Nanobody variants against PTS sugar transporter subunit IIA

Target, PTS sugar transporter subunit IIA from Enterococcaceae: MRYILIATHSTFASGINESLKLLIGERPEISVIDAYVDESDFTLKMDEFFSEFNSDDEYVVFTDLFGGSVNQKIFSYKNRYEFHLITGFNLPVILEIILYGNQLSISVVEDIIEKCRKELSLVNIESDDTDEENFI

Starting nanobody (VHH): EVQLVESGGGVVQPGGSLRLSCAASGFTLSDYFTAWYRQAAGIERELIASIEPDGTTYYVDSVKGRFTISRDNSENTMYLQMNSLRAEDTGLYYCARLQIFKYIRLRWGQGTLVTVSS

Predicted structure:
Amino acid sequence: MRYILIATHSTFASGINESLKLLIGERPEISVIDAYVDESDFTLKMDEFFSEFNSDDEYVVFTDLFGGSVNQKIFSYKNRYEFHLITGFNLPVILEIILYGNQLSISVVEDIIEKCRKELSLVNIESDDTDEENFI
Amino acid sequence: EVQLVESGGGVVQPGGSLRLSCAASGFTLSDYFTAWYRQAAGIERELIASIEPDGTTYYVDSVKGRFTISRDNSENTMYLQMNSLRAEDTGLYYCARLQIFKYIRLRWGQGTLVTVSS
């Protein structure tokens, strides 16, 4: 089983999850943390995410900003739990990690990130593979 | 050339059943997130059921327990078994695959019409 945590400053994580629901439907394996929206300690939600940790399952955590307080706090969990930590995400990388059909090795995750980085691009009209009838 | 061809639509009474088929060519169904979408008149297409490469399925609440998505990998064909049909299930049914790289997009078939008339 693959479990996904999206953790961000403010409601970005919830907003992304609403976009995911629209594209691929409700996903109970996705948890979100909207950090700093109230006075609560968001590390309680990180503890809950890992509360039933099983080394036979895969865990992936996305954070919004590299080196930010959310990212740094989650990084401290790597000494206790095995998971992939991905920062500076876009919607393609989240979708690909959710939908990837095989196990996520480090080399697979790095390849996915490299491909998805190309999806952040300046749009131009020279794309030969574009079919207007197939766009979402 | 990527193609998806839906079939199996028709007219049925409330409470009836239909089985939709989606024949895929130019790609392997089991490599992709693939899904059935429904479009009622004047409404945007909505996801109703999906199947992932690992076989995990999803259903929107309005069809849970009534519809079953499946695929036959040897025939490269996806199915939607629709039971206990209601008038609100009337619409054009599309199968689609999600493409993530080189633009996020859904590749669609032409659709098959399902009419549930009371």

The site on the target combines helix and loop. Its helices present hydrophobic residues, including Leu22, Leu23, Ile24, Leu91, Pro92, Leu95 and Leu99, along with the charged Glu96, Lys115 and Glu119. Its loops contribute Arg27, Ser121 and an acidic tail ending in Phe135 and Ile136. Numbering is sequential along each chain and follows no antibody scheme. All structures and effects on binding here are computed, not measured. The baseline is the best design so far, and each step is built on it and compared with it.

Step 1. The pair p.Tyr58Leu + p.Phe101Leu is predicted to weaken binding. It replaces aromatic rings in CDR2 and CDR3 with smaller, branched side chains. Neither the starting design nor the variant can be placed reliably on the target, so contacts offer no explanation, and neither edit can be singled out. Both are dropped.

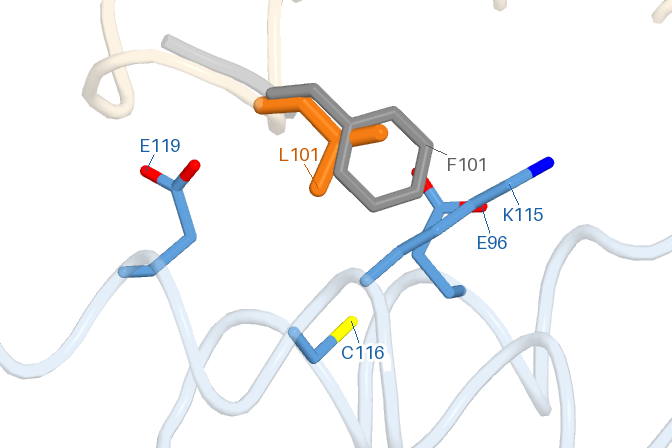
The p.Phe101Leu edit, with the old side chain gray, the new one orange, and target Glu96, Lys115, Cys116 and Glu119 blue. Dashes in these pictures mark polar contacts in a single prediction; the text follows the consensus of the predictions, so the two can differ.

Step 2. For p.Arg105Leu + p.Leu106Ser, the computed consequence for complex formation is a loss. CDR3 gives up a positive charge at one position and a hydrophobic side chain at the next. Either could matter at a site that is both acidic and hydrophobic, but the binding geometry is uncertain before and after. The starting design remains the baseline.

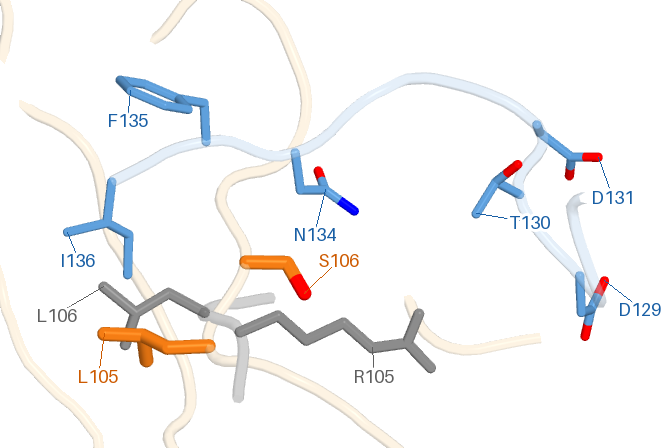
The p.Arg105Leu + p.Leu106Ser edits, with target Asp131, Asn134, Phe135 and Ile136.

Step 3. Under p.Tyr58His, predicted affinity moves upward. The nanobody now takes a defined position on the target, with this CDR2 histidine resting against target Arg27. A side chain smaller than tyrosine may be easier to accommodate here, although there are no dependable tyrosine contacts to compare. The edit is carried forward.

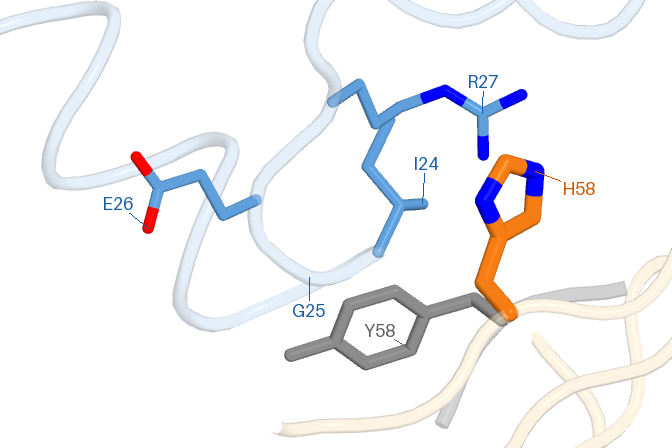
The p.Tyr58His edit, with target Ile24, Gly25, Glu26 and Arg27.

Step 4. The binder bearing p.Leu98Ile is modelled to engage the target far less tightly than the baseline does. Leu98 in CDR3 only grazes target Leu23, Ile24 and Leu99, yet with isoleucine the complex is no longer well defined. Isoleucine branches closer to the backbone, which may disturb the shape of the loop. Leucine stays.

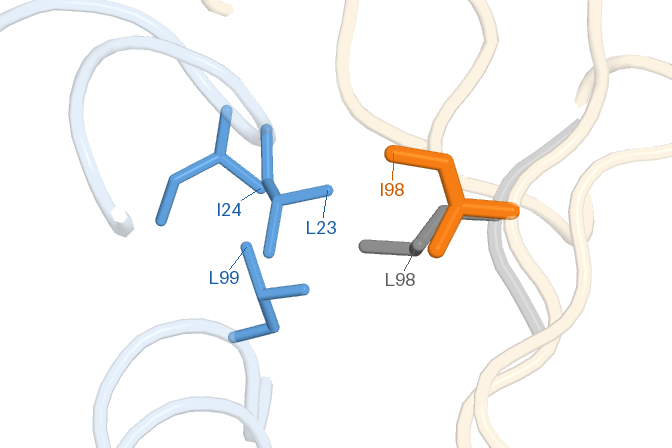
The p.Leu98Ile edit, with target Leu23, Ile24 and Leu99.

Step 5. The p.Tyr103Asp variant is predicted to perform far worse than the baseline. Tyr103 in CDR3 makes a backbone hydrogen bond to target Glu119 and another hydrogen bond to target Ser121, whereas the variant has no reliable placement. Aspartate removes the ring and brings a negative charge near that glutamate, and either could account for the loss. The edit is dropped.

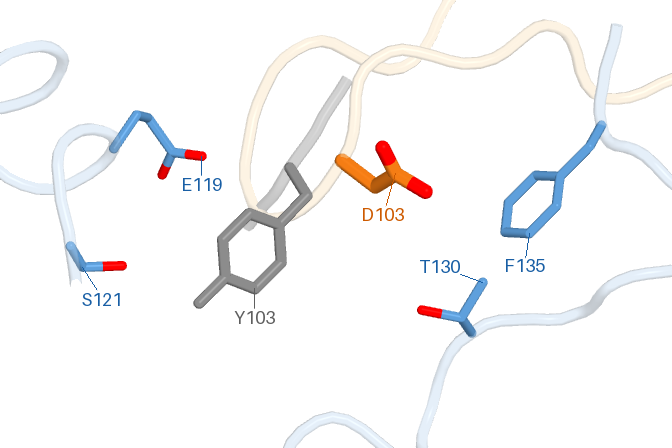
The p.Tyr103Asp edit, with target Glu119, Ser121, Thr130 and Phe135.

Step 6. The edit p.Ile100His greatly weakens computed binding. Ile100 in CDR3 sits against target Pro92, Leu95 and Glu96, and with histidine the docking becomes uncertain. A flat, polar ring probably suits this largely hydrophobic helical surface less well than a compact aliphatic group. Isoleucine stays.

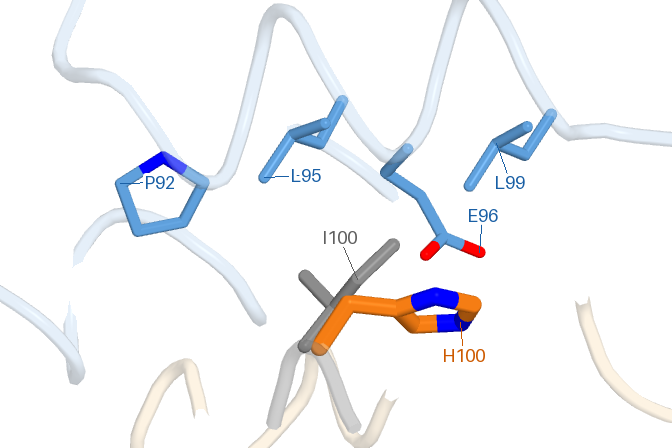
The p.Ile100His edit, with target Pro92, Leu95, Glu96 and Leu99.

Step 7. The pair p.Pro53Lys + p.Tyr103Phe brings a predicted gain in complex formation. Position 53 in CDR2 makes no persistent target contact as either residue. In CDR3, Phe103 keeps the backbone hydrogen bond to target Glu119 and loses the bond to target Ser121, suggesting that the tyrosine hydroxyl is dispensable. The contacts do not explain the gain, and neither edit is tested alone. Both join the baseline.

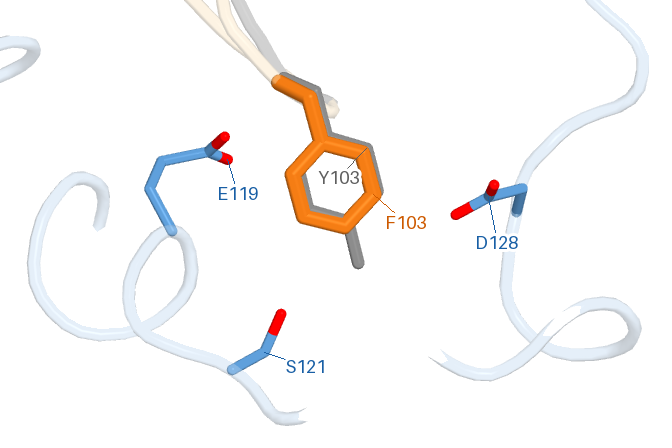
The p.Tyr103Phe edit, with target Glu119, Ser121 and Asp128.

Step 8. Under p.Phe33Trp + p.Ile104Phe, expected affinity falls sharply. In the baseline, Phe33 in CDR1 lies on target Ile24 and Leu99, while Ile104 in CDR3 fits against target Leu91, Pro92 and Leu95. The variant cannot be positioned with confidence. Both replacements are hydrophobic but larger, so crowding at one or both positions is plausible. Neither is kept.

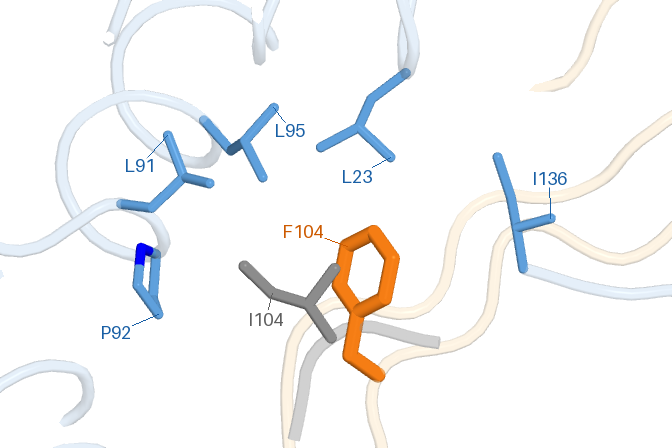
The p.Ile104Phe edit, with target Leu23, Leu91, Pro92, Leu95 and Ile136.

Step 9. The binder bearing p.Phe101Tyr is predicted to engage the target about as tightly as the baseline does. Either ring at this CDR3 position contacts target Glu96, Lys115, Cys116 and Glu119, and tyrosine adds a hydrogen bond to Glu96. Elsewhere, binder Arg107 loses contact with target Glu133, which may offset the new bond. The baseline keeps phenylalanine.

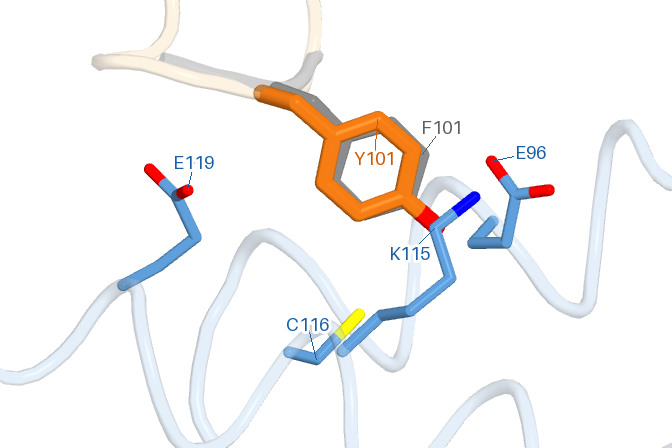
The p.Phe101Tyr edit, with target Glu96, Lys115, Cys116 and Glu119.

Step 10. The p.Phe101Asn variant performs far worse than the baseline in the prediction. The small, polar asparagine still reaches target Lys115 but gives up the ring's packing against Glu96, Cys116 and Glu119. Binder Arg107 also parts from target Glu133. The position seems to need a broad ring, which can cover the nonpolar stems of charged side chains. The edit is dropped.

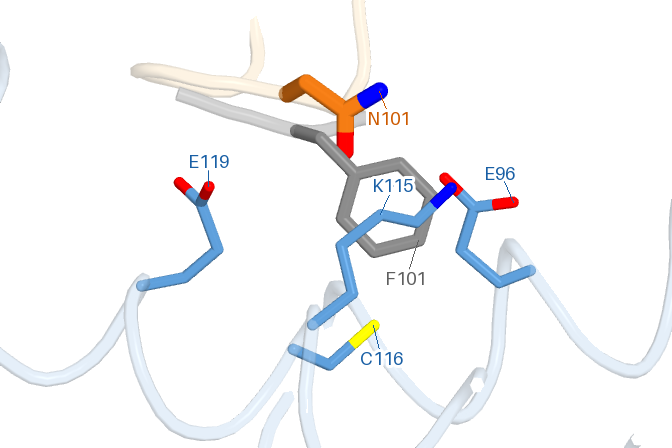
The p.Phe101Asn edit, with target Glu96, Lys115, Cys116 and Glu119.

Step 11. The edit p.Ile100Tyr is predicted to weaken binding severely. Tyrosine retains the contacts with target Pro92, Leu95 and Glu96, reaches Leu99 and hydrogen-bonds to Glu96. However, binder Phe103 loses its backbone bond to target Glu119, and binder Ile104 and Arg107 lose target Leu95 and Glu133, respectively. The larger ring appears to gain local contacts by displacing the rest of CDR3. Isoleucine stays.

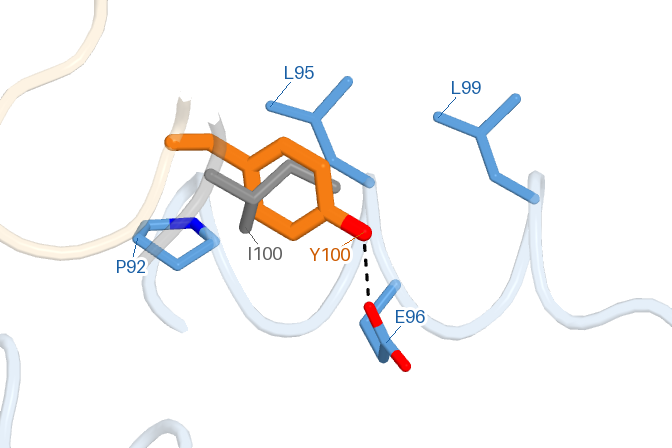
The p.Ile100Tyr edit, with target Pro92, Leu95, Glu96 and Leu99.

Step 12. For p.Lys102Pro, the computed result is a gain in complex formation. Lys102 in CDR3 makes a backbone hydrogen bond to target Glu119, while proline, which has no backbone NH, only brushes that residue. Contacts alone do not explain the improvement, but proline may stiffen the loop in a shape suited to the site. The edit is carried forward.

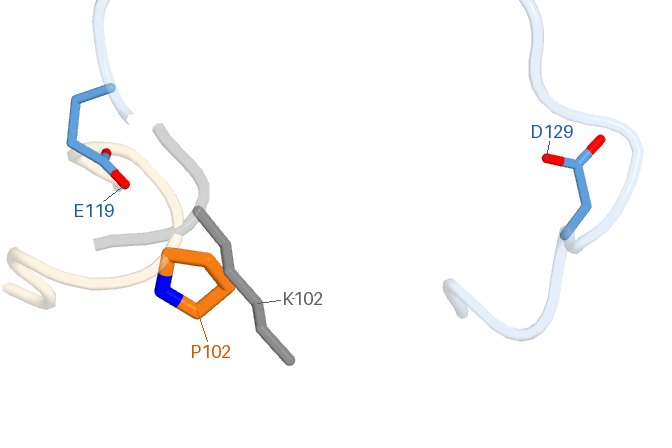
The p.Lys102Pro edit, with target Glu119 and Asp129.

Step 13. Under p.Leu98Ile, repeated on the current baseline, predicted affinity drops steeply. Leucine's light contacts with target Leu23, Ile24 and Leu99 give way to firmer packing on Leu23, which binder Leu106 now also meets. Meanwhile, framework Tyr37 loses its hydrogen bond to the backbone of target Leu22. The altered branching may shift how the nanobody sits, which would also fit step 4. The edit is dropped.

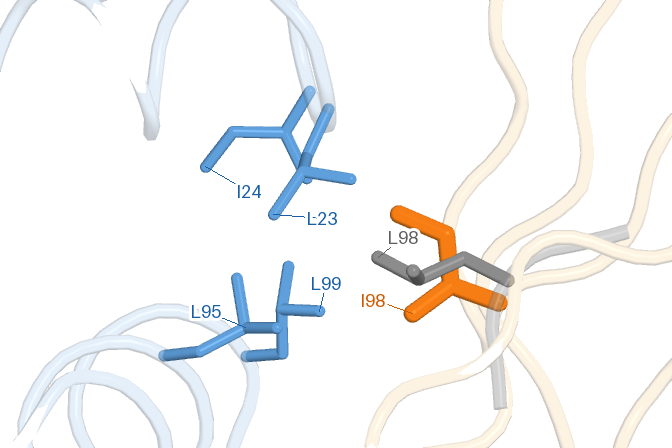
The p.Leu98Ile edit, with target Leu23, Ile24, Leu95 and Leu99.

Step 14. The binder bearing p.His58Gly is expected to hold the target about as tightly as the baseline does. Glycine gives up histidine's contact with target Arg27 and makes no lasting one of its own. The gain in step 3 may therefore owe more to removing tyrosine than to adding histidine. The baseline retains histidine.

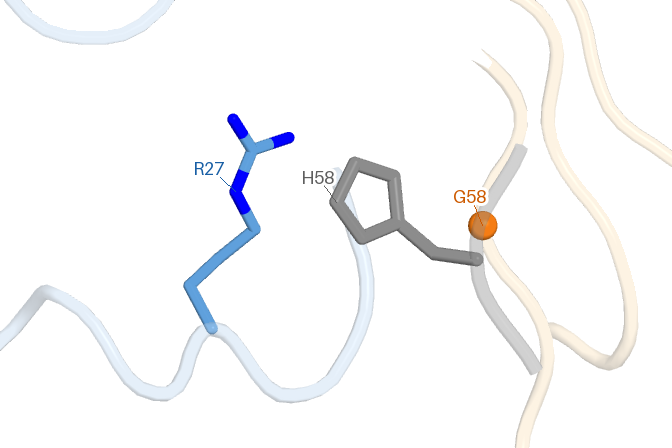
The p.His58Gly edit, with target Arg27.

Step 15. The p.Phe101Tyr variant, now with binder Pro102 beside it, is predicted to perform worse than the baseline. Tyrosine keeps the contacts with target Lys115 and Glu119, loses those with Glu96 and Cys116, and lacks the hydrogen bond seen in step 9. A stiffer loop may be less able to accommodate the hydroxyl. Phenylalanine stays.

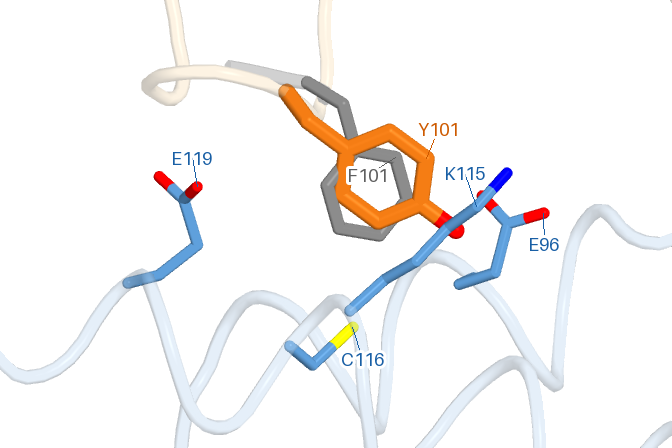
The p.Phe101Tyr edit, with target Glu96, Lys115, Cys116 and Glu119.

The best design in the series carries p.Pro53Lys + p.Tyr58His + p.Lys102Pro + p.Tyr103Phe. It ranks far above the start in predicted binding, and its interface is modelled with moderate confidence.

Its sequence: EVQLVESGGGVVQPGGSLRLSCAASGFTLSDYFTAWYRQAAGIERELIASIEKDGTTHYVDSVKGRFTISRDNSENTMYLQMNSLRAEDTGLYYCARLQIFPFIRLRWGQGTLVTVSS

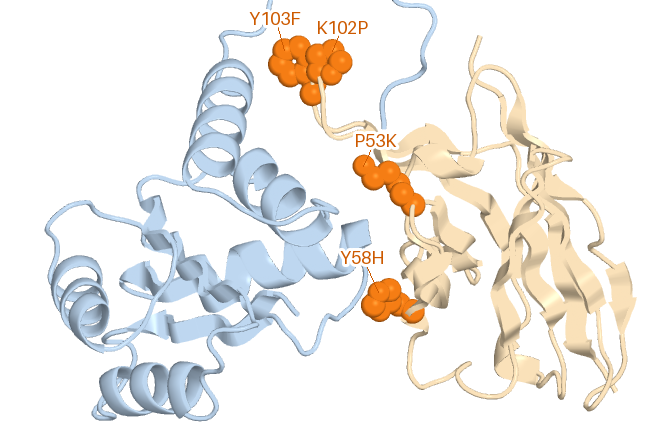
The whole final complex, with the target pale blue, the binder pale orange, and side chains that differ from the start as orange spheres.

The predictions favor an interface carried mainly by CDR3: compact aliphatic Ile100 and Ile104 against target Pro92 and Leu95, Phe101 spanning target Glu96, Lys115, Cys116 and Glu119, proline at 102, and an aromatic residue at 103 with a backbone bond to target Glu119. Along the target's tail, binder Arg105 forms salt bridges with Asp131 and Glu133 and rests on Phe135, while binder Leu106 and Arg107 meet Ile136 and Glu133, respectively.

Outside CDR3, binder Phe33 covers target Ile24 and Leu99, framework Tyr37 hydrogen-bonds to the backbone of target Leu22 and Leu23, framework Leu47 lies on target Ile24 and Gly25, and binder Glu52 forms a salt bridge with target Arg27. None of these is varied alone. Binder position 58 accepts histidine or glycine.

In the binder, the predictions disfavor isoleucine at 98, histidine or tyrosine at 100, asparagine at 101, tyrosine at 101 beside Pro102, and aspartate at 103. They also disfavor enlarging 33 and 104 together, or removing the charge at 105 along with the leucine at 106. An added contact is a poor guide when the same edit breaks contacts elsewhere.